Mutations in a minibinder against a Flavobacteriaceae arsenate reductase

The binder covers a largely helical surface of a Flavobacteriaceae arsenate reductase, where lysines border a stretch of nonpolar side chains. All structures and outcomes described here are computational estimates, not measurements.

Target sequence: MISKDSKQINLYYHPNYQLSKKCLAIAKANKAVILPIDISKTGISQTDWSEMANMLNLSVVDLIDLNHDIIISKFGKSPDIDEFDALKIIENHPEVVDKPIAIRGNQIVRASHANDILKLQSSDTGEIRIP

Starting binder, 66 residues: NILRIMEAILEEQLKEPYKLASDVQEENARKGDNKGLLRKRSKLVDIIVELEEELEEVRKKIEAQQ

Predicted structure:
């Protein structure tokens, strides 16, 4: 179940990616209360992945790096992957989720740049506050 | 017990870059978008990530001894 604590940032990430480490550093520098969630060690449910995708207005397959070596080797380029396939792929190969997803209350960001984590707003002021 | 000393040194070394990065972000917020300040923060973030990776490696070695 995805935590919706309005003061805490839940950062879902895979440790293979430098972008996630940069997001964490920026959040800590702004004194954020952050819960880093290493998706390689923590079993994230298929329901939780679907909820994150829905909050982002994306499909689950949109969370997958389709250019990842594992995807190309197992499915080829431009694979036709449905939602059930995407959930299975993430469950078996979480490293295909290349961009971290940060959640604070009802706000979510899929970070393409480390500074994207600063888009999360504090629920108590309407401004982004990272304590 | 060298590993615990290394851990403490790295934890101390992280304090200044985090403080400086926070100061840069505060200055950037006051002045609006500033490419120079954002570039300065990016360099500080790179330093923090390097130190955090070293700290993580030390902590893995401590855990392996326990």
């Amino acid at each position: 179940m995805i935590s919706k604590d309005s003061k805490q940032i839940n950062l879902y990430y895979h440790p293979n990616y430098q972008l996630s480490k940069k997001c964490l550093a920026i959040a800590k520098a702004n004194k954020a209360v952050i819960l880093p969630i290493d998706i390689s060690k923590t079993g994230i449910s298929q329901t939780d992945w679907s909820e994150m995708a829905n909050m982002l207005n994306l499909s689950v397959v949109d969370l997958i790096d389709l250019n990842h070596d594992i995807i190309i080797s197992k499915f080829g380029k431009s694979p036709d992957i449905d939602e059930f396939d995407a959930l299975k792929i993430i469950e078996n190969h979480p490293e295909v989720v290349d961009k971290p997803i940060a959640i604070r209350g009802n706000q979510i960001v899929r970070a393409s740049h480390a500074n994207d984590i600063l888009k999360l707003q504090s629920s108590d002021t309407g401004e982004i506050r990272i304590p | 017990n060298i590993l615990r000393i290394m851990e403490a040194i790295l934890e101390e070394q992280l304090k200044e870059p985090y403080k400086l990065a926070s100061d840069v972000q505060e200055e950037n917020a006051r002045k609006g978008d500033n490419k120079g300040l954002l570039r300065k923060r990016s360099k500080l973030v790179d330093i923090i990530v390097e130190l955090e990776e070293e700290l993580e490696e030390v902590r893995k070695k401590i855990e392996a001894q326990q």

The binder meets the target through two helices, mainly along the stretch from target Lys21 to Ala29 and at target Asn115. Each round mutates the running best, which is initially the starting design.

Round 1. Lys31Arg alters a residue in the binder's first helix that has no stable contact with the target. The predicted outcome for binding is no change. Arginine makes no lasting contact either, as is reasonable for a like-charged exchange away from the interface, and the starting design stays.

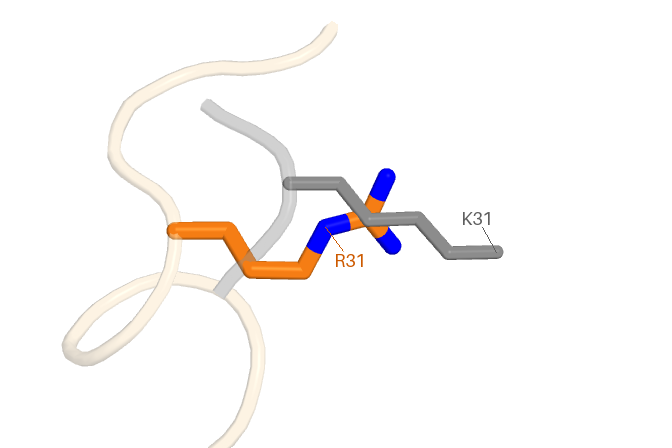
Lys31Arg, with no target residue near enough to draw; close-ups show the old side chain in gray, the new one in orange and target residues in blue. These views use one predicted model apiece and draw its polar contacts as dashes; the text counts only contacts that most of the models share.

Round 2. Gln25Asn shortens a first-helix side chain that grazes target Asn30 and Leu118. The prediction is a gain of affinity. Asparagine brushes the same residues along with target Ile26 and Ala29, though such light contacts do not clearly explain the gain. Asn25 is carried forward.

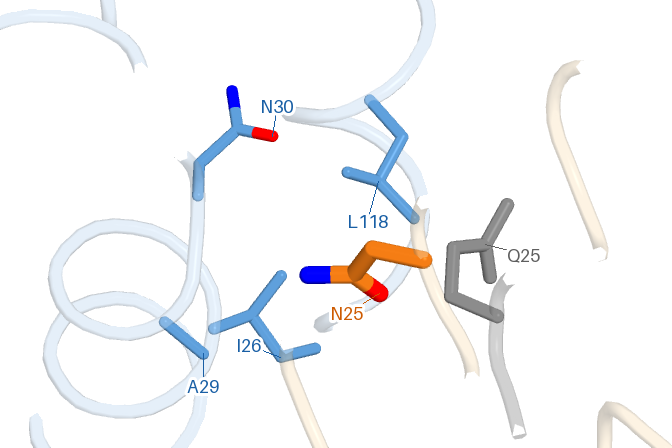
Gln25Asn with target Ile26, Ala29, Asn30 and Leu118.

Round 3. Ala21Leu enlarges a first-helix residue that only just reaches target Ala29. It is likely a wash. Leucine rests against target Ile26 and Ala29, and binder Arg41 adds packing on target Asn115, but the extra contact brings no evident benefit. Ala21 stays.

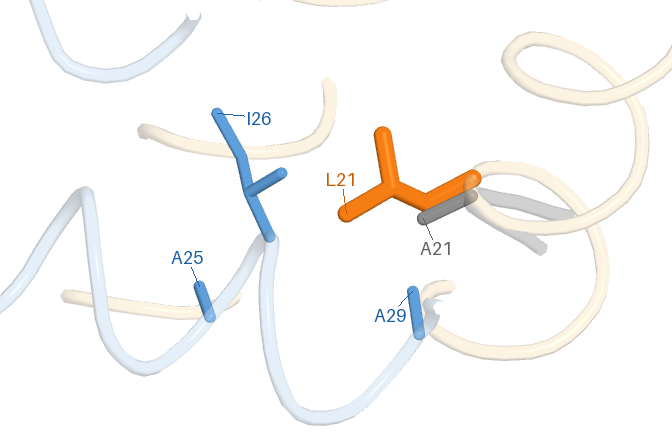
Ala21Leu with target Ala25, Ile26 and Ala29.

Round 4. Asn25Phe puts an aromatic ring where asparagine lightly touches target Ile26, Ala29, Asn30 and Leu118. Carrying it, the binder is predicted to bind better than the running best. Phenylalanine packs properly against these same residues, probably burying nonpolar surface that the small amide leaves uncovered. Phe25 is kept.

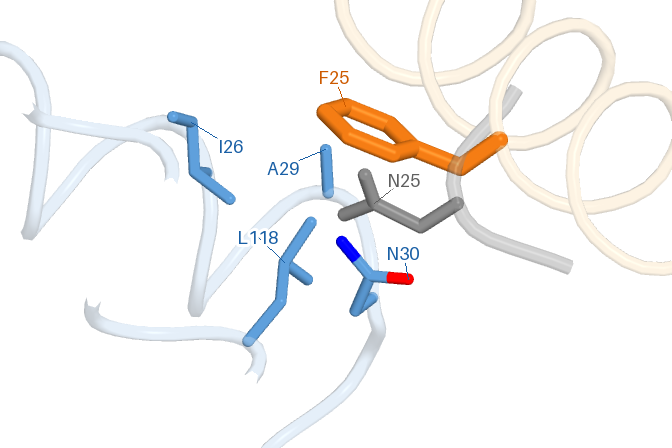
Asn25Phe with target Ile26, Ala29, Asn30 and Leu118.

Round 5. Glu53Asp shortens a second-helix residue that hydrogen-bonds to target Gln18 and both packs and forms a salt bridge with target Lys21. This form is modelled as on a par with the running best. Aspartate gives up Gln18 but retains both interactions with Lys21, suggesting that the charge pairing matters more than the hydrogen bond. Glu53 stays.

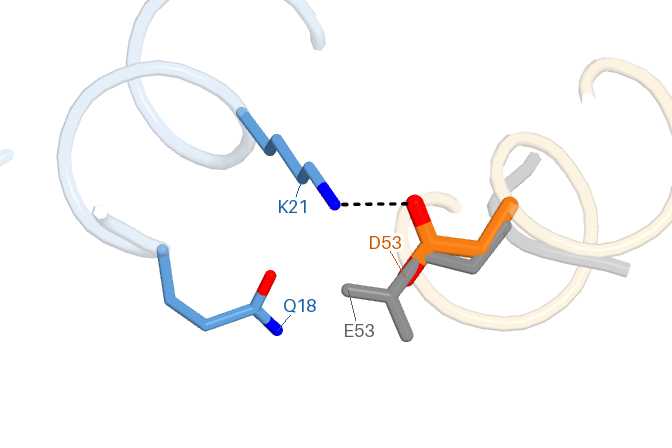
Glu53Asp with target Gln18 and Lys21.

Round 6. Phe25Met/Glu53Pro replaces both the ring lying on target Ile26, Ala29, Asn30 and Leu118 and the acid engaging target Gln18 and Lys21. The predicted outcome is a steep decline in binding. Methionine loses Leu118, while proline holds no contact and may distort the helix. Either mutation could be responsible, and neither is kept.

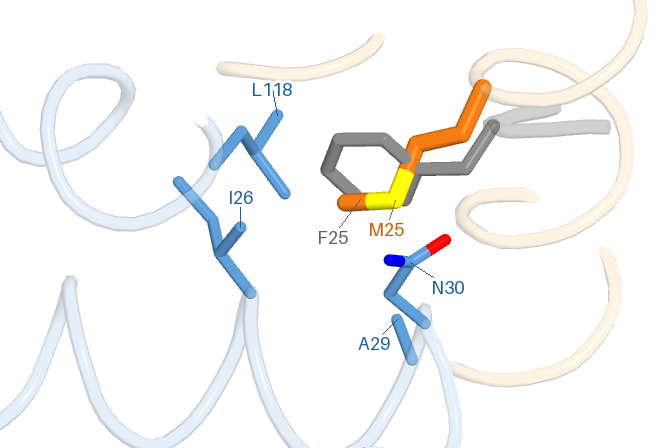
Phe25Met with target Ile26, Ala29, Asn30 and Leu118.

Round 7. Glu26Tyr/Val45Leu changes a first-helix glutamate that grazes target Lys31 and a second-helix valine seated on target Lys22 and Ile26. A large loss of affinity is predicted. Tyrosine reaches target Pro131, and leucine trades Lys22 for target Ala25 while keeping Ile26. This round alone cannot separate their effects, and the pair is dropped.

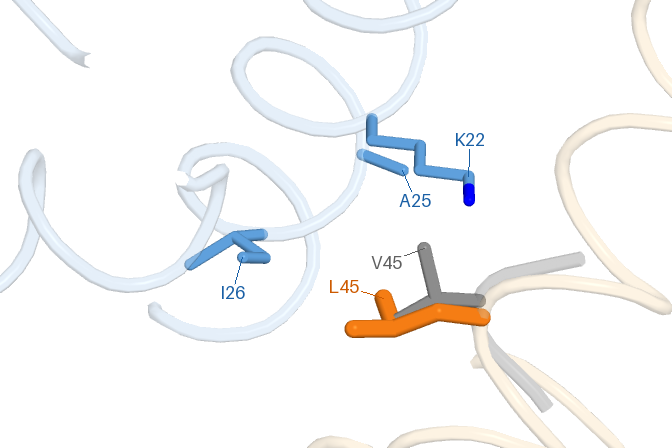
Val45Leu with target Lys22, Ala25 and Ile26.

Round 8. Lys31Arg is tried again, now alongside Phe25, with the lysine still making no steady contact. It is likely neutral. Arginine also stays clear of the target, and a new hydrogen bond from binder Ser22 to target Lys31 makes no appreciable difference. The running best stands.

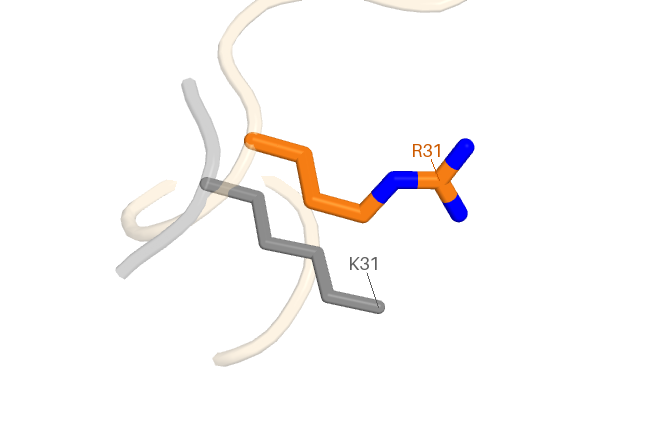
Lys31Arg, with no target residue close enough to be drawn.

Round 9. Tyr18Glu substitutes an acid for a first-helix ring that lies against target Lys28 and Ala29. With it, the binder is greatly impaired in predicted binding. Glutamate finds no stable partner despite the nearby lysine, and binder Val45 loses its packing on target Ile26. The ring probably provides nonpolar cover that a charge cannot replace, and it is retained.

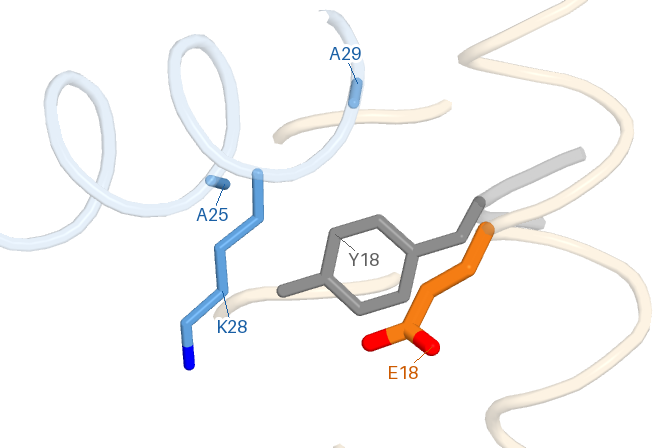
Tyr18Glu with target Ala25, Lys28 and Ala29.

Round 10. Asp46Asn/Val49Phe alters two second-helix residues, an aspartate salt-bridged to target Lys22 and a valine nestled against target Lys21 and Lys22. This form is expected to perform far worse than the running best. No reliable binding arrangement emerges, so new contacts cannot be assigned. Lost charge, added bulk or both may be the cause, and the pair is discarded.

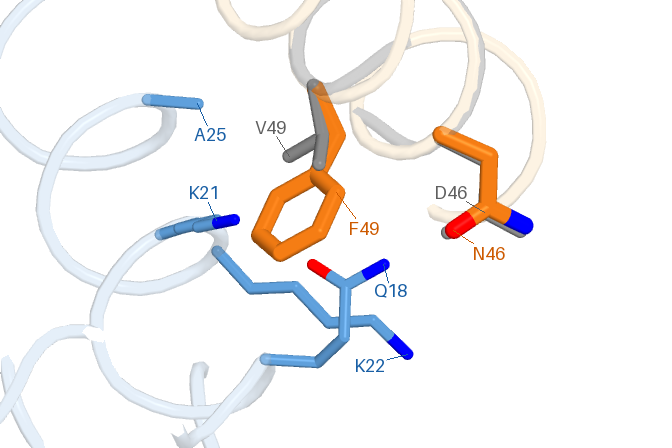
Asp46Asn/Val49Phe laid onto the earlier design's pose, with target Gln18, Lys21, Lys22 and Ala25.

Round 11. Val45Leu is now made alone, at the valine touching target Lys22 and Ile26. The computed outcome is a sharp decline in binding. Leucine again shifts from Lys22 to target Ala25, so this mutation suffices for a loss like that in round 7. The site seems to suit compact valine better than a longer side chain of similar chemistry, and Val45 stays.

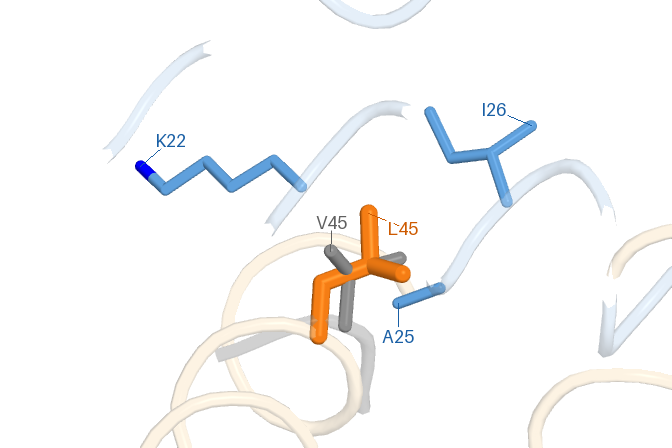
Val45Leu with target Lys22, Ala25 and Ile26.

Round 12. Val45Leu/Val49Arg replaces both valines that together contact target Lys21, Lys22 and Ile26. The prediction is a large loss of affinity. The binder cannot be placed with confidence. Arginine would bring bulk and positive charge beside the target lysines, but Leu45 is already harmful alone, so the arginine's share is unknown. Both valines remain.

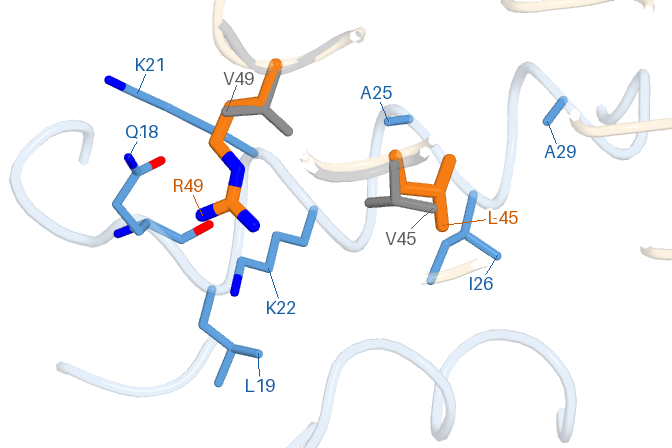
Val45Leu/Val49Arg laid onto the earlier design's pose, with target residues including Lys21, Lys22, Ala25 and Ile26.

Round 13. Phe25Tyr adds a hydroxyl to the ring contacting target Ile26, Ala29, Asn30 and Leu118. It is likely a wash. Tyrosine leaves Ala29 but packs against and hydrogen-bonds to target Asn115, while binder Arg41 loses its own bond to that residue. One hydrogen bond appears simply to replace another, and Phe25 stays.

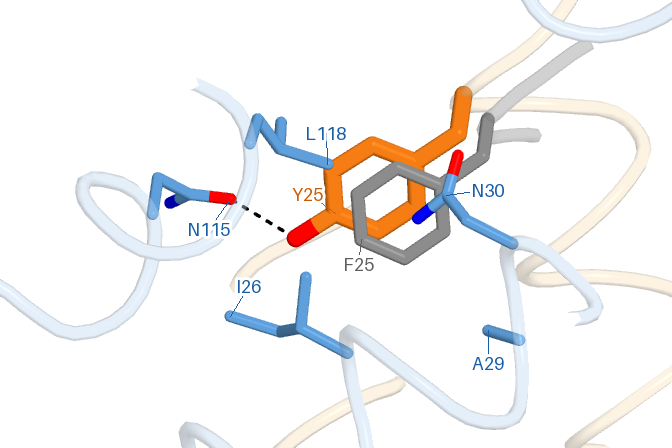
Phe25Tyr with target Ile26, Ala29, Asn30, Asn115 and Leu118.

Round 14. Phe25His/Glu53Asp changes the same ring together with the glutamate that engages target Gln18 and Lys21. Carrying both, the binder is predicted to be severely impaired. Histidine keeps only target Asn30, with packing and a hydrogen bond, and binder Ser22 loses its bond to the backbone of target Ala29. Aspartate still pairs with Lys21 and was neutral alone, so the smaller, more polar ring is the probable cause. Neither mutation is kept.

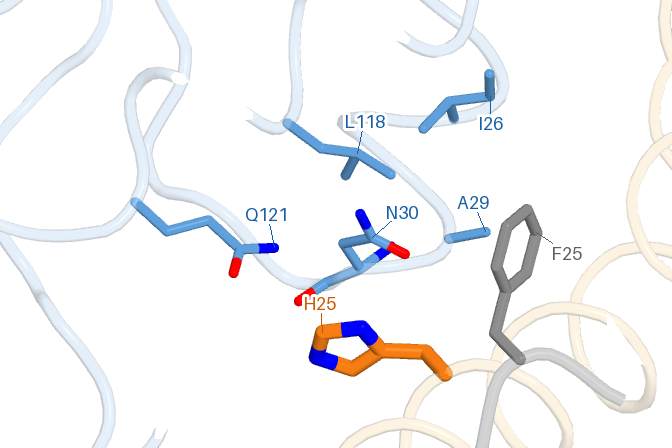
Phe25His with target Ile26, Ala29, Asn30, Leu118 and Gln121.

Round 15. Val49Trp introduces a large ring where valine sits against target Lys21 and Lys22. This form is computed to perform much worse than the running best. The model gives no dependable placement. Every larger residue tried at this position accompanies the same result, which suggests limited room, and Val49 is retained.

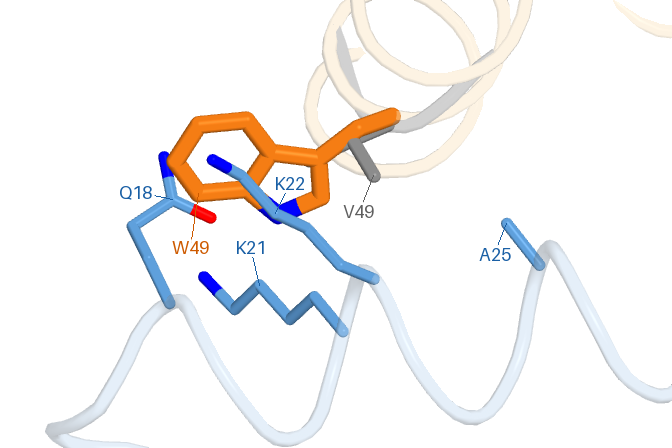
Val49Trp laid onto the earlier design's pose, with target Gln18, Lys21, Lys22 and Ala25.

Round 16. Arg4Tyr/Arg41Asn replaces a first-helix arginine with no stable target contact and a second-helix arginine hydrogen-bonded to target Asn115. The predicted outcome is an improvement in binding. Tyr4 stays off the target, and Asn41 preserves the hydrogen bond. Binder Phe25 leaves target Ala29, gains target Val33 and Ile34, and forms a backbone hydrogen bond with target Gln121. The bonds from binder Ser22 to target Ala29 and from binder Glu53 to target Gln18 disappear. The interface may settle into a better fit, but neither mutation is tested alone, and both are carried forward.

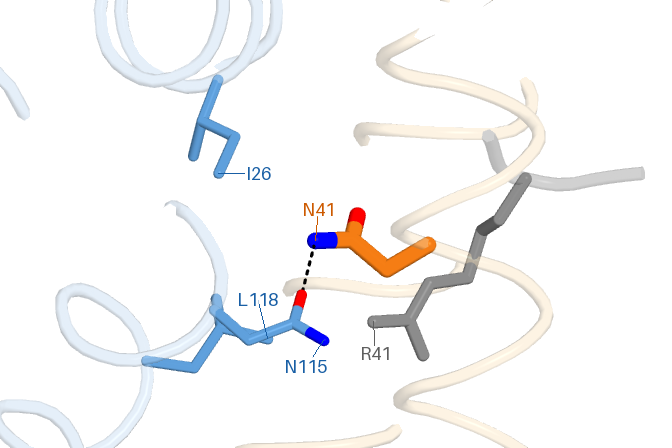
Arg41Asn with target Ile26, Asn115 and Leu118.

Round 17. Tyr18Trp enlarges the ring that covers target Ala25, Lys28 and Ala29. A large loss of affinity is predicted. The complex has no trustworthy arrangement from which to read contacts. Taken with round 9, this suggests that the site needs a ring of about tyrosine's size and shape, and Tyr18 stays.

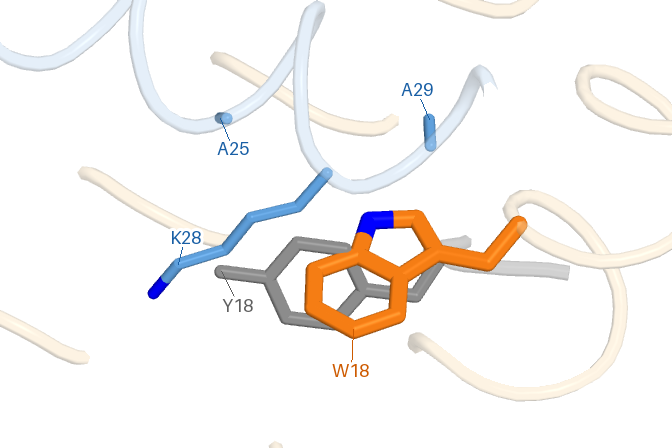
Tyr18Trp with target Ala25, Lys28 and Ala29.

Round 18. Ala29Val/Glu52Leu changes a first-helix alanine resting on target Gln121 and a second-helix glutamate that now only skims target Lys28. The pair is likely a major setback. The binder's position becomes uncertain. Valine might crowd Gln121 and leucine removes a charge near Lys28, but the effects cannot be separated, and both are dropped.

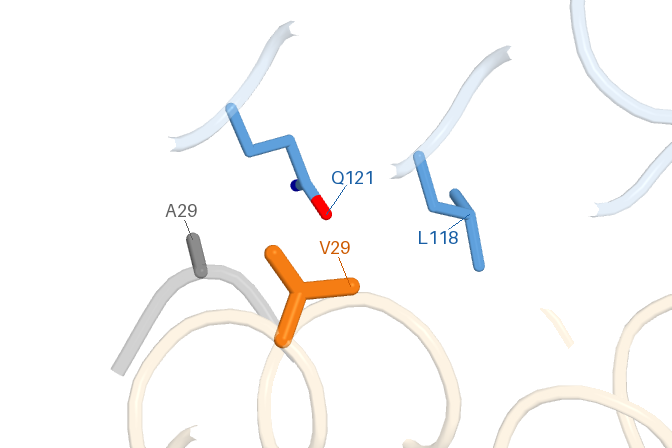
Ala29Val laid onto the earlier design's pose, with target Leu118 and Gln121.

Round 19. Asn28Glu lengthens and charges a first-helix residue that packs against target Leu118 and hydrogen-bonds to target Gln121. With it, the binder is much weaker in predicted binding than the running best. Glutamate holds neither contact, and binder Phe25 loses target Ile26, Ile34 and Gln121, although binder Glu53 gains packing on target Lys21. The small neutral amide probably helps seat the neighbouring ring, and Asn28 stays.

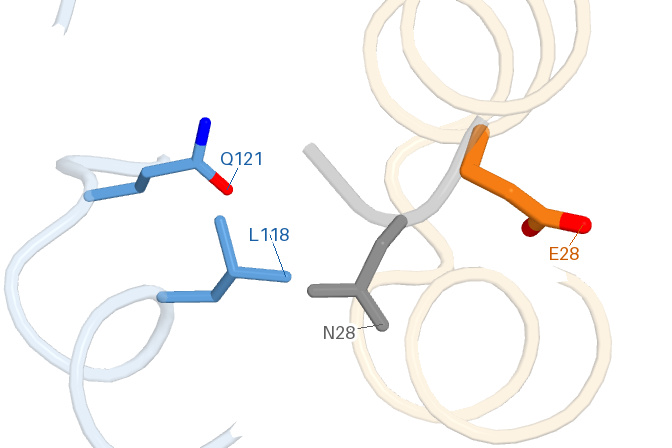
Asn28Glu with target Leu118 and Gln121.

The best design overall comes from round 16 and differs from the start by Arg4Tyr/Gln25Phe/Arg41Asn. It is predicted to bind far better than the starting design, with a confidently modelled interface.

Final binder: NILYIMEAILEEQLKEPYKLASDVFEENARKGDNKGLLRKNSKLVDIIVELEEELEEVRKKIEAQQ

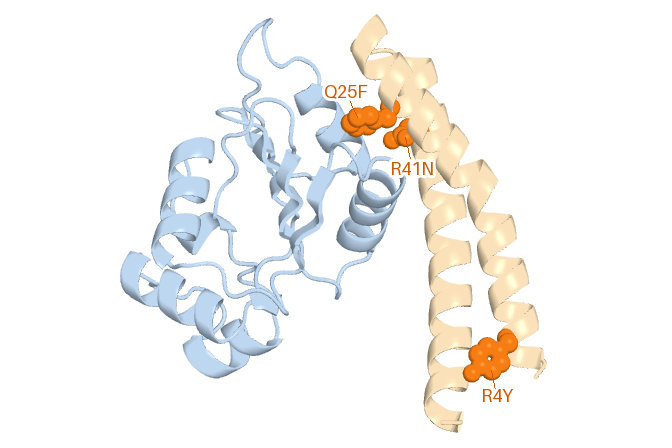
The final complex, with the target in pale blue, the binder in pale orange and side chains that differ from the start as orange spheres.

On the binder's first helix, the predictions favor phenylalanine, or equally tyrosine, at position 25, where phenylalanine covers target Ile26, Asn30, Val33, Ile34, Leu118 and Gln121. They also favor Tyr18 over target Ala25, Lys28 and Ala29, and neutral Asn28 against target Leu118 and Gln121.

On the second helix, they favor compact valines at positions 45 and 49 against target Lys21, Lys22 and Ile26, beside binder Ile48 on target Ala25. The best design pairs binder Asp46 with target Lys22 and binder Glu53 with target Lys21, where aspartate serves about as well. Binder Asn41, Ser42 and the Leu38 backbone hydrogen-bond to target Asn115, though the support for Asn41 comes only in combination with Tyr4.

The predictions argue against enlarging either valine, against glutamate or tryptophan at binder position 18, against glutamate at 28, and probably against histidine at 25. Overall, they favor an aromatic ring on the nonpolar patch around target Ile26 and Leu118, with small side chains and complementary acids along the target's lysines.